# Substitutions in a minibinder against Mini-ribonuclease 3

The target is Mini-ribonuclease 3 from Paenibacillus sp. SGZ-1009.

Target sequence: MTSSDPEQPLMWFPFALSRPLEQMPPLALAYIGDAIHEVAVRQYLLSGKNLRPNYLHRLSTSYVSAGAQAKMLLYLEPQLTEEEASMTRQGRNAKSGTVPKNASVLDYRYATAWECLLGYLYYKGHQQRLLELITAGIQHLEQPPKP

Starting binder sequence: SRRIRRYRRRILRALRRAVRNDDEAAILRLMRRFARFFRDMHREIRRRDDDDDDDDDNQERRLELYDLLFAAFDEIPRRYRQQLLRLVLAEPNQ

Folding the sequences together gives this model.
């Protein structure tokens, strides 16, 4: 048996997209990307030493916030391929109605861009790239904030 | 806003030309100019009186201003985006 096994689907569950990936709206890709980001953060936090539910909840909130996602994408932007940058541009420019008046427009738009990219990579089958970006992003967030 | 739309046309044209010419000094100069305009407009939006119908117009102007920032992001090489963002967020007296 060779080490080049047939390509396996990346999908966790057997539900195909209702249209080709190239025709999926960016906000629909962000919809699933939100969940992918959440699972990654939760799995990361469970690898740590403190498993108390209140601690996990508080720390998870700081990693899944729009601001955290925006910081991750801004950090990773120079490392994106043109294909990936195009997906973030589509997510950033997608209109989802109104941004709340008290919300950071930058954070909201960049979080959507990040989620759109994650959803795209998930369905495109680029599993290793997806893991690389999420891991690098989480490691960036672990750095102490500077005043 | 007519002011933001007019500036958008001028600044994006200038940025495209500087990038096409690979003129780093011009790119950096234009980014500083853009950041000053952005900070001035953002400050004006924040200081606007909210006790009339202008509150929804102010929100629209705020969204329009950020659309301009992202349009500028799309015109410059990606390696300059964090620098432009830092310039846009800088305090005016620092």
């Amino acid at each position: 048996m060779t080490s080049s096994d047939p390509e396996q689907p990346l999908m966790w569950f057997p539900f195909a997209l209702s249209r080709p990936l190239e025709q999926m709206p960016p906000l629909a890709l962000a919809y699933i990307g939100d969940a992918i980001h959440e699972v990654a953060v939760r799995q990361y936090l469970l690898s740590g030493k403190n498993l108390r539910p209140n601690y996990l909840h508080r720390l998870s909130t700081s990693y899944v916030s729009a601001g955290a996602q925006a910081k991750m994408l801004l950090y990773l932007e120079p490392q994106l391929t043109e294909e990936e940058a195009s997906m973030t541009r589509q997510g950033r420019n997608a209109k989802s109605g109104t941004v709340p008046k008290n919300a950071s427009v930058l954070d909201y738009r960049y979080a959507t861009a990040w989620e759109c990219l994650l959803g795209y990579l998930y369905y495109k089958g680029h599993q290793q790239r997806l893991l690389e970006l999420i891991t690098a992003g989480i490691q960036h967030l672990e750095q102490p904030p500077k005043p | 806003s007519r002011r933001i739309r007019r500036y958008r046309r001028r600044i994006l044209r200038a940025l495209r030309r500087a990038v096409r010419n690979d003129d780093e000094a011009a790119i950096l100069r234009l980014m500083r100019r853009f950041a000053r305009f952005f900070r001035d407009m953002h400050r004006e939006i924040r200081r606007r009186d909210d006790d009339d119908d202008d509150d929804d117009d102010n929100q629209e102007r705020r969204l329009e201003l950020y659309d301009l920032l992202f349009a500028a992001f799309d015109e410059i090489p990606r390696r300059y985006r964090q620098q432009l963002l830092r310039l846009v967020l800088a305090e005016p007296n620092q």

All structures and binding outcomes here are computed predictions, not laboratory measurements.

## Round 1

Is the binder substitution Y66D predicted to be beneficial, detrimental or neutral?

Strongly detrimental. In the starting design, Y66 on binder helix 3 rests against the target's V105 and L106. With aspartate there, no reliable complex is modelled, probably because a short, charged side chain cannot cover this hydrophobic patch.

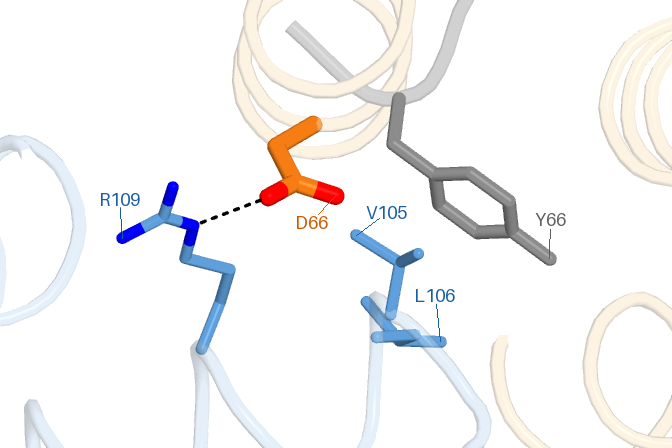
Y66D, with the old side chain in gray, the new one in orange and target residues V105, L106 and R109 in blue. Each close-up shows one of several predicted models, with close polar atoms joined by dashes; the text goes by what most predictions agree on, which may be fewer bonds.

## Round 2

In the model, does the binder's R62A tighten or loosen the complex?

It loosens it greatly. R62, on helix 3, hydrogen-bonds to the target's loop backbone at P100, K101 and A103, and lies against K101 and V105. Alanine's methyl group cannot make those bonds, which may be why the variant finds no convincing placement.

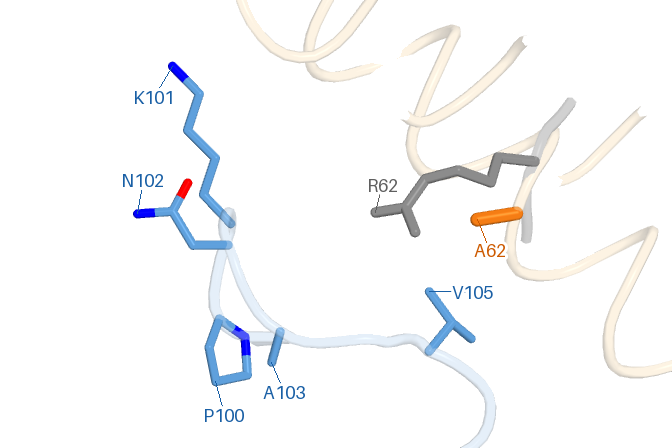
R62A beside target residues P100, K101, N102, A103 and V105.

## Round 3

Would one expect the R62Y variant to bind less well than the running best?

Yes, weaker binding is expected, with an uncertain pose. Tyrosine offers bulk, but its single hydroxyl presumably cannot replace arginine's several hydrogen bonds to the target loop.

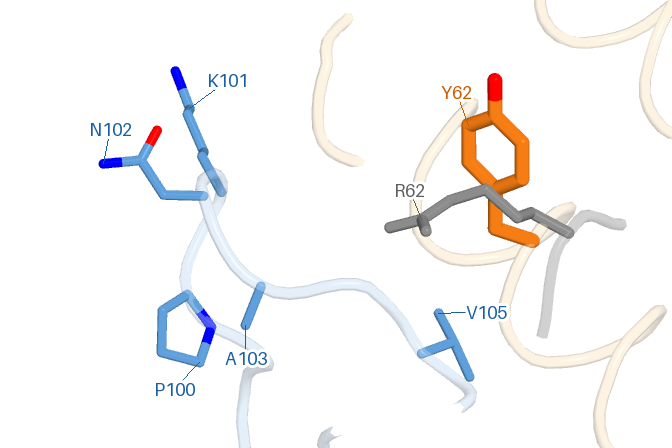
R62Y beside target residues P100, K101, N102, A103 and V105.

## Round 4

Which label fits the prediction for the binder's R62D: beneficial, detrimental or neutral?

Detrimental. Aspartate cannot donate hydrogen bonds to the target's backbone carbonyls, and no dependable pose emerges. Together with alanine and tyrosine, it suggests that this position needs arginine's reach and donor groups.

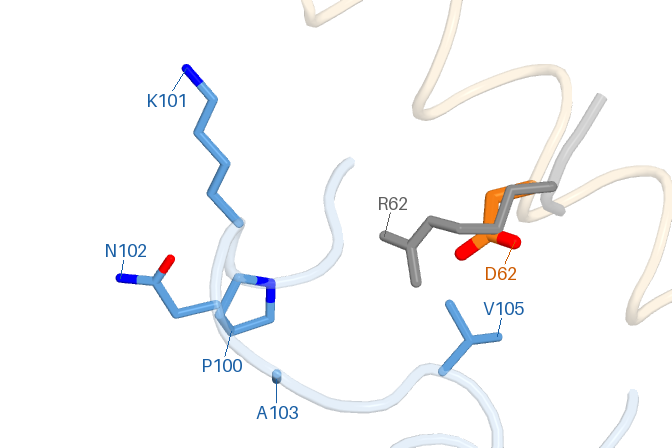
R62D beside target residues P100, K101, N102, A103 and V105.

## Round 5

Does D67S in the binder tighten or loosen the modelled complex?

It loosens it sharply. D67, on helix 3, forms a salt bridge with the target's R109. Serine is polar but uncharged, and losing that pairing probably explains why the binder is no longer placed with confidence.

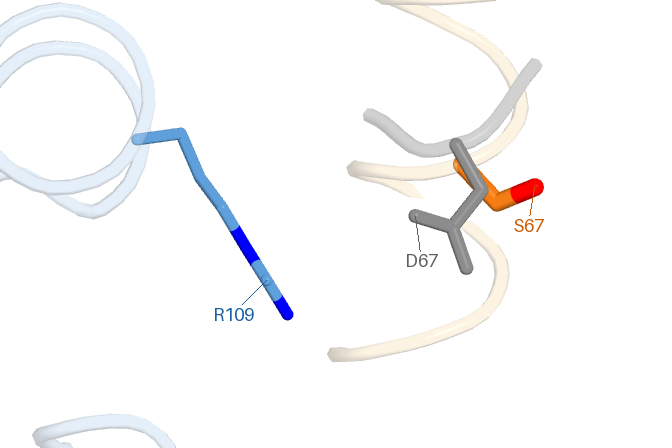
D67S with target residue R109.

## Round 6

Should the F70L variant be expected to bind less well than the running best?

Yes, much weaker binding is predicted. F70, on binder helix 3, nestles among the target's R92, L106, R109 and Y110. Leucine keeps the hydrophobic character yet yields no trustworthy pose, suggesting that the broad, flat ring matters.

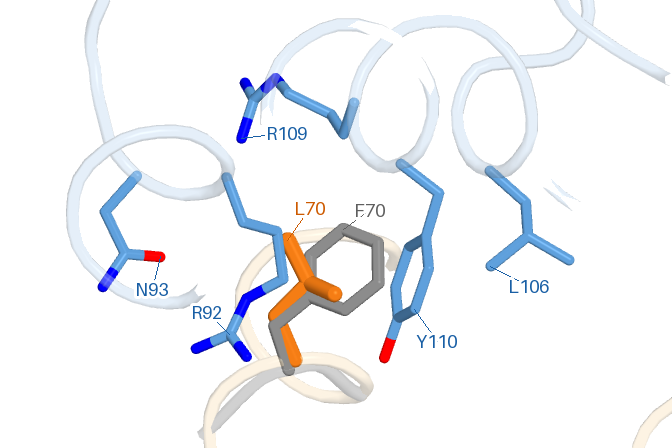
F70L overlaid on the earlier design's pose, with target residues R92, N93, L106, R109 and Y110.

## Round 7

Is the binder's F70V computed to be beneficial, detrimental or neutral?

Severely detrimental, and the bound arrangement is again unresolved. Valine is smaller than leucine and less suited to helices, so it probably cannot fill the ring's place either.

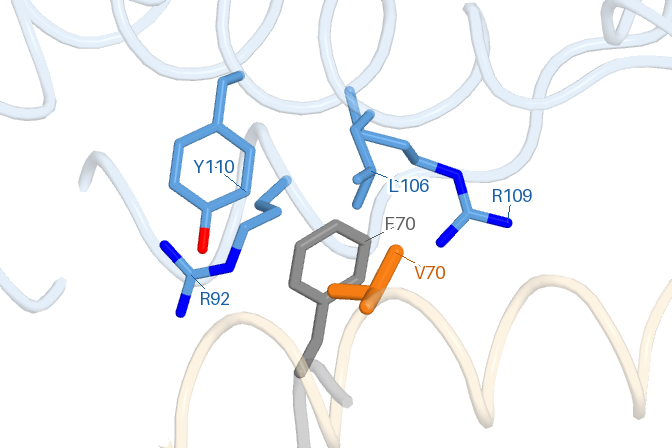
F70V among target residues R92, L106, R109 and Y110.

## Round 8

Is the modelled complex tighter or looser with the binder substitution D74A?

Far looser. D74, on helix 3, touches the target's R89 and forms a salt bridge with its R92. Alanine leaves the docking uncertain, plausibly because it removes a negative charge facing these arginines.

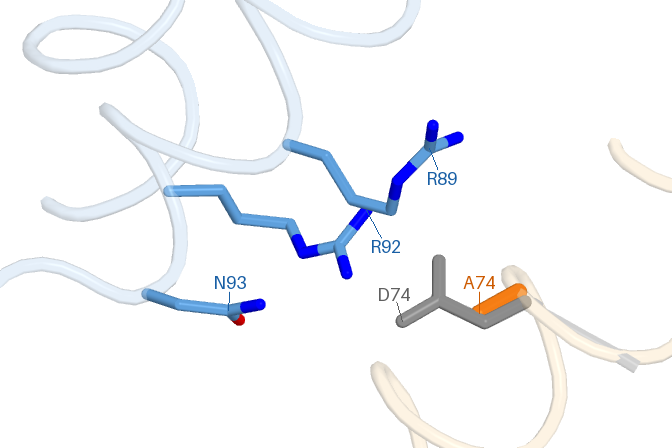
D74A overlaid on the earlier design's pose, with target residues R89, R92 and N93.

## Round 9

Would one anticipate weaker binding from the Q59M variant than from the running best?

Yes, the prediction is weaker, with no clear pose. Q59, on binder helix 3, hydrogen-bonds to the backbone of the target's V99 and leans on its K101. Methionine has similar length but lacks the amide, so the missing bond is a likely cause.

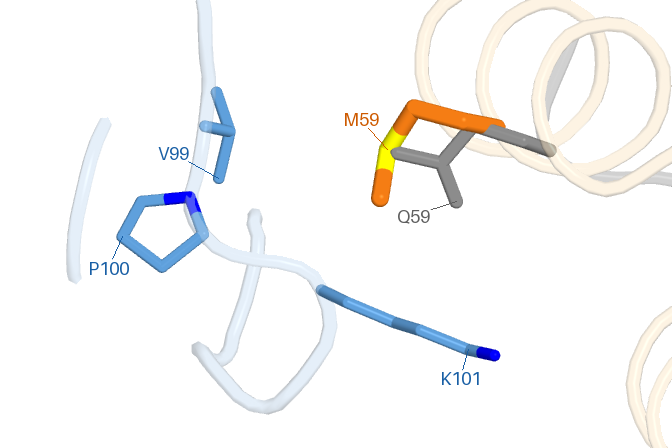
Q59M near target residues V99, P100 and K101.

## Round 10

Beneficial, detrimental or neutral: what is predicted for the binder's L63R?

Highly detrimental. L63, on helix 3, meets the target's V99 and V105. Arginine would bring a long, charged side chain against these valines, which may explain why the model settles on no credible complex.

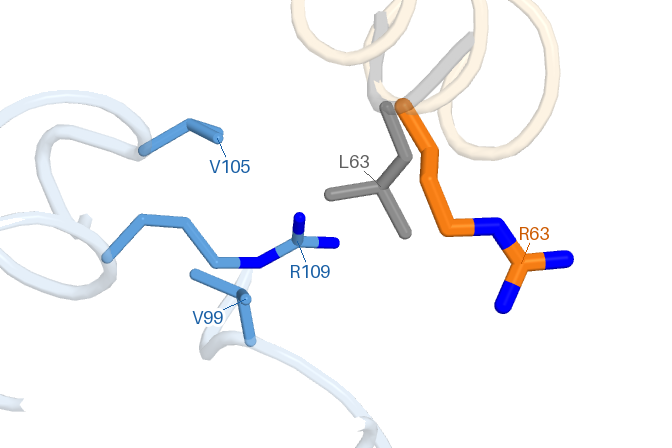
L63R overlaid on the earlier design's pose, with target residues V99, V105 and R109.

## Round 11

In the model, does the binder's F73M tighten or loosen the complex?

It tightens it greatly, and this variant replaces the starting design as the running best. On helix 3, F73 sits against the target's Y110, whereas M73 only grazes its R92 and Y110. Elsewhere, binder R78 gains a salt bridge with target E77, while binder L85 loses contact with target L74 and L106. Flexible methionine may let the helices seat better, but the contacts do not explain so large a gain.

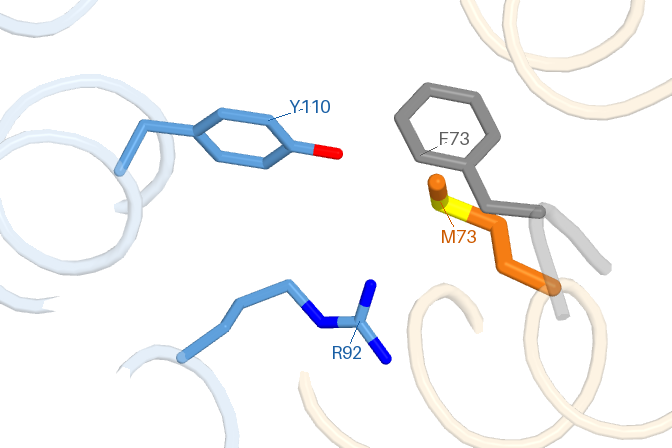
F73M with target residues R92 and Y110.

## Round 12

Would one expect the L89T variant to bind less well than the running best?

No, comparable binding is expected. L89, on binder helix 4, touches the target's L106, while threonine makes no lasting contact. That hydrophobic contact seems dispensable, though the running best keeps leucine.

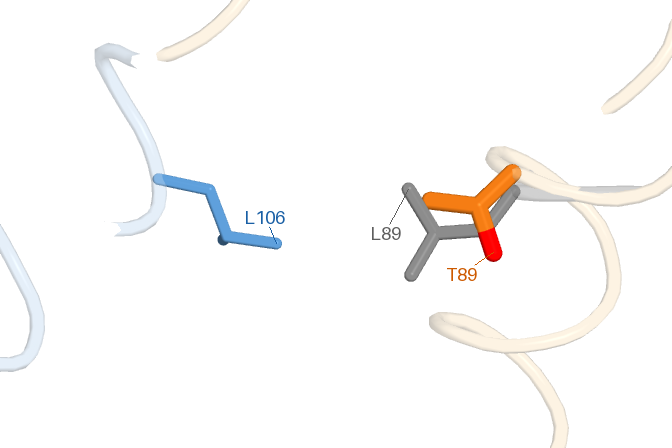
L89T with target residue L106.

## Round 13

Is D74H in the binder predicted to be beneficial, detrimental or neutral?

Strongly detrimental. D74 now pairs with the target's R92 and hydrogen-bonds to its N93. Histidine can form hydrogen bonds but, like alanine, gives no reliable pose, pointing to a need for the negative charge.

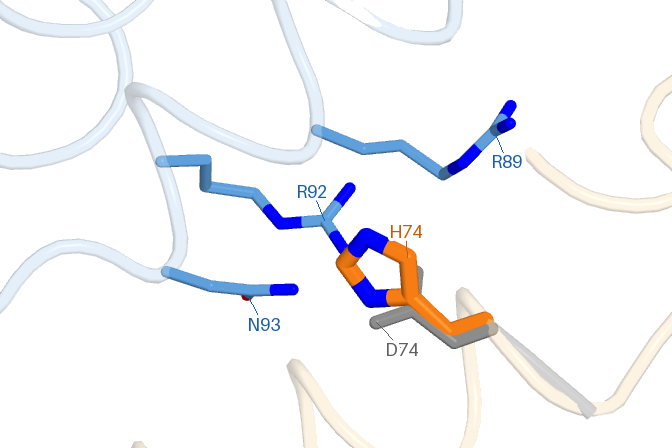
D74H overlaid on the earlier design's pose, with target residues R89, R92 and N93.

## Round 14

With M73 in the binder, does D67S tighten or loosen the modelled complex?

It loosens it. Here D67 forms salt bridges with the target's K95 and R109, whereas serine holds no steady contact. The penalty appears in both backgrounds, supporting the case for an acidic side chain.

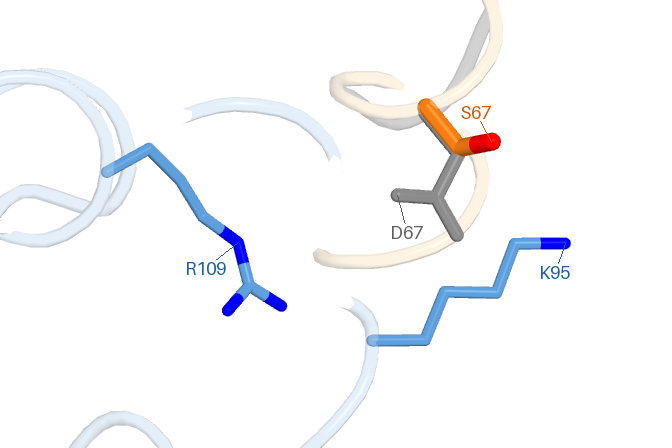
D67S with target residues K95 and R109.

## Round 15

Should the R81E variant be expected to bind less well than the running best?

No, better binding is predicted, and R81E joins F73M in the running best. R81, on binder helix 4, sits near the target's R89, which is also positive. Glutamate instead forms a salt bridge with target R92, although it lies near the negative target E77.

Binder M73 and L85 also gain packing against target R92 and L106, respectively, while binder Y66 loses target L106 and binder R78 approaches target R89. Trading repulsion for attraction at position 81 probably outweighs these costs.

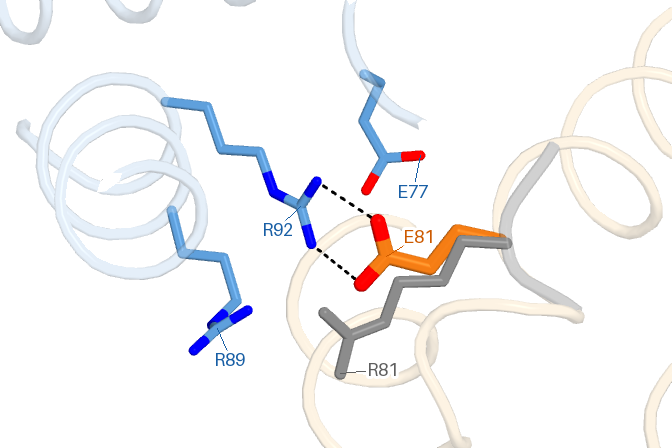
R81E among target residues E77, R89 and R92.

## Round 16

Which label suits the predicted effect of the binder's R78F: beneficial, detrimental or neutral?

Detrimental. R78, on helix 4, forms salt bridges with the target's E77 and E82, hydrogen-bonds to its backbone at E77 and L80, and touches its A85. Phenylalanine merely rests on E77 and A85.

The repulsion from target R89 disappears, the binder backbone at M73 and I76 gains hydrogen bonds to that arginine, and binder Y66 regains target L106. These gains apparently cannot repay the lost polar network.

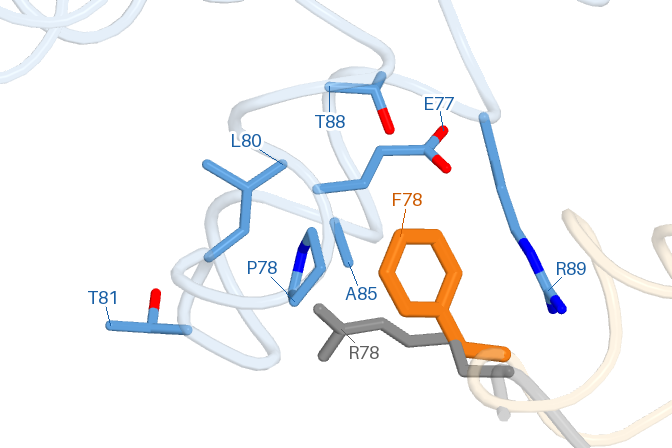
R78F with target residues E77, P78, L80, T81, A85, T88 and R89.

## Round 17

Does the binder's Q59H tighten or loosen the modelled complex?

Neither; predicted binding is about the same, and the running best keeps glutamine. Histidine preserves both the hydrogen bond to the target's V99 backbone and the contact with its K101, while binder Y66 picks up target L106. The contrast with methionine suggests that a hydrogen-bond donor is what counts here.

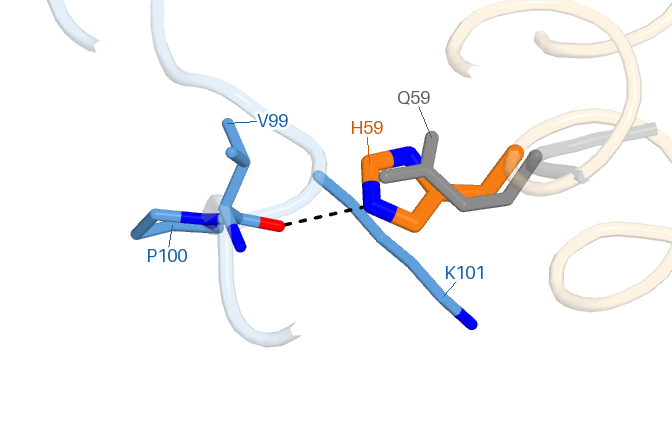
Q59H near target residues V99, P100 and K101.

## The resulting design

The best design overall carries F73M and R81E. It is predicted to bind far better than the starting design, with a confidently modelled interface.

Final binder sequence: SRRIRRYRRRILRALRRAVRNDDEAAILRLMRRFARFFRDMHREIRRRDDDDDDDDDNQERRLELYDLLFAAMDEIPRRYEQQLLRLVLAEPNQ

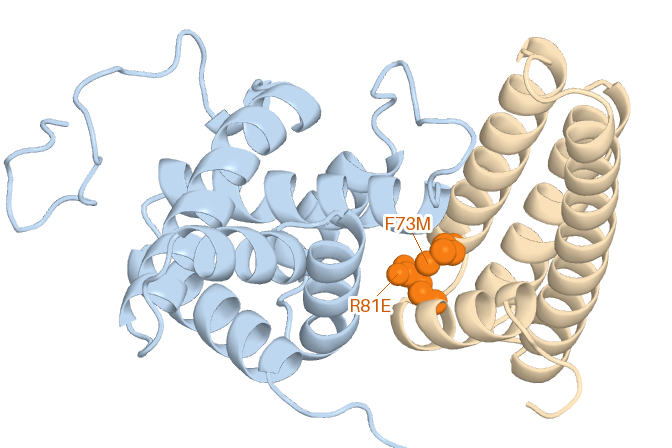
The final complex, with the target in pale blue, the binder in pale orange and the substituted side chains M73 and E81 as orange spheres.

## What this target wants from a binder

The predictions favor hydrophobic side chains on binder helix 3: L63 and Y66 against the target's V105, and aromatic F70 among its R92, L106, R109 and Y110. At binder position 73, they prefer methionine to phenylalanine.

They also favor matched charges. The binder's acidic D67, D74 and E81 face the target's basic R92, K95 and R109, while binder R78 meets the target's acidic E77 and E82. The target's loop from V99 to A103 appears to want hydrogen-bond donors, supplied by arginine at binder position 62 and glutamine or histidine at 59.

In the binder, the predictions argue against putting charge at 63 or 66, swapping the ring at 70 for a smaller aliphatic group, removing the acids at 67 or 74, dropping the donor at 59, or replacing the arginines at 62 or 78.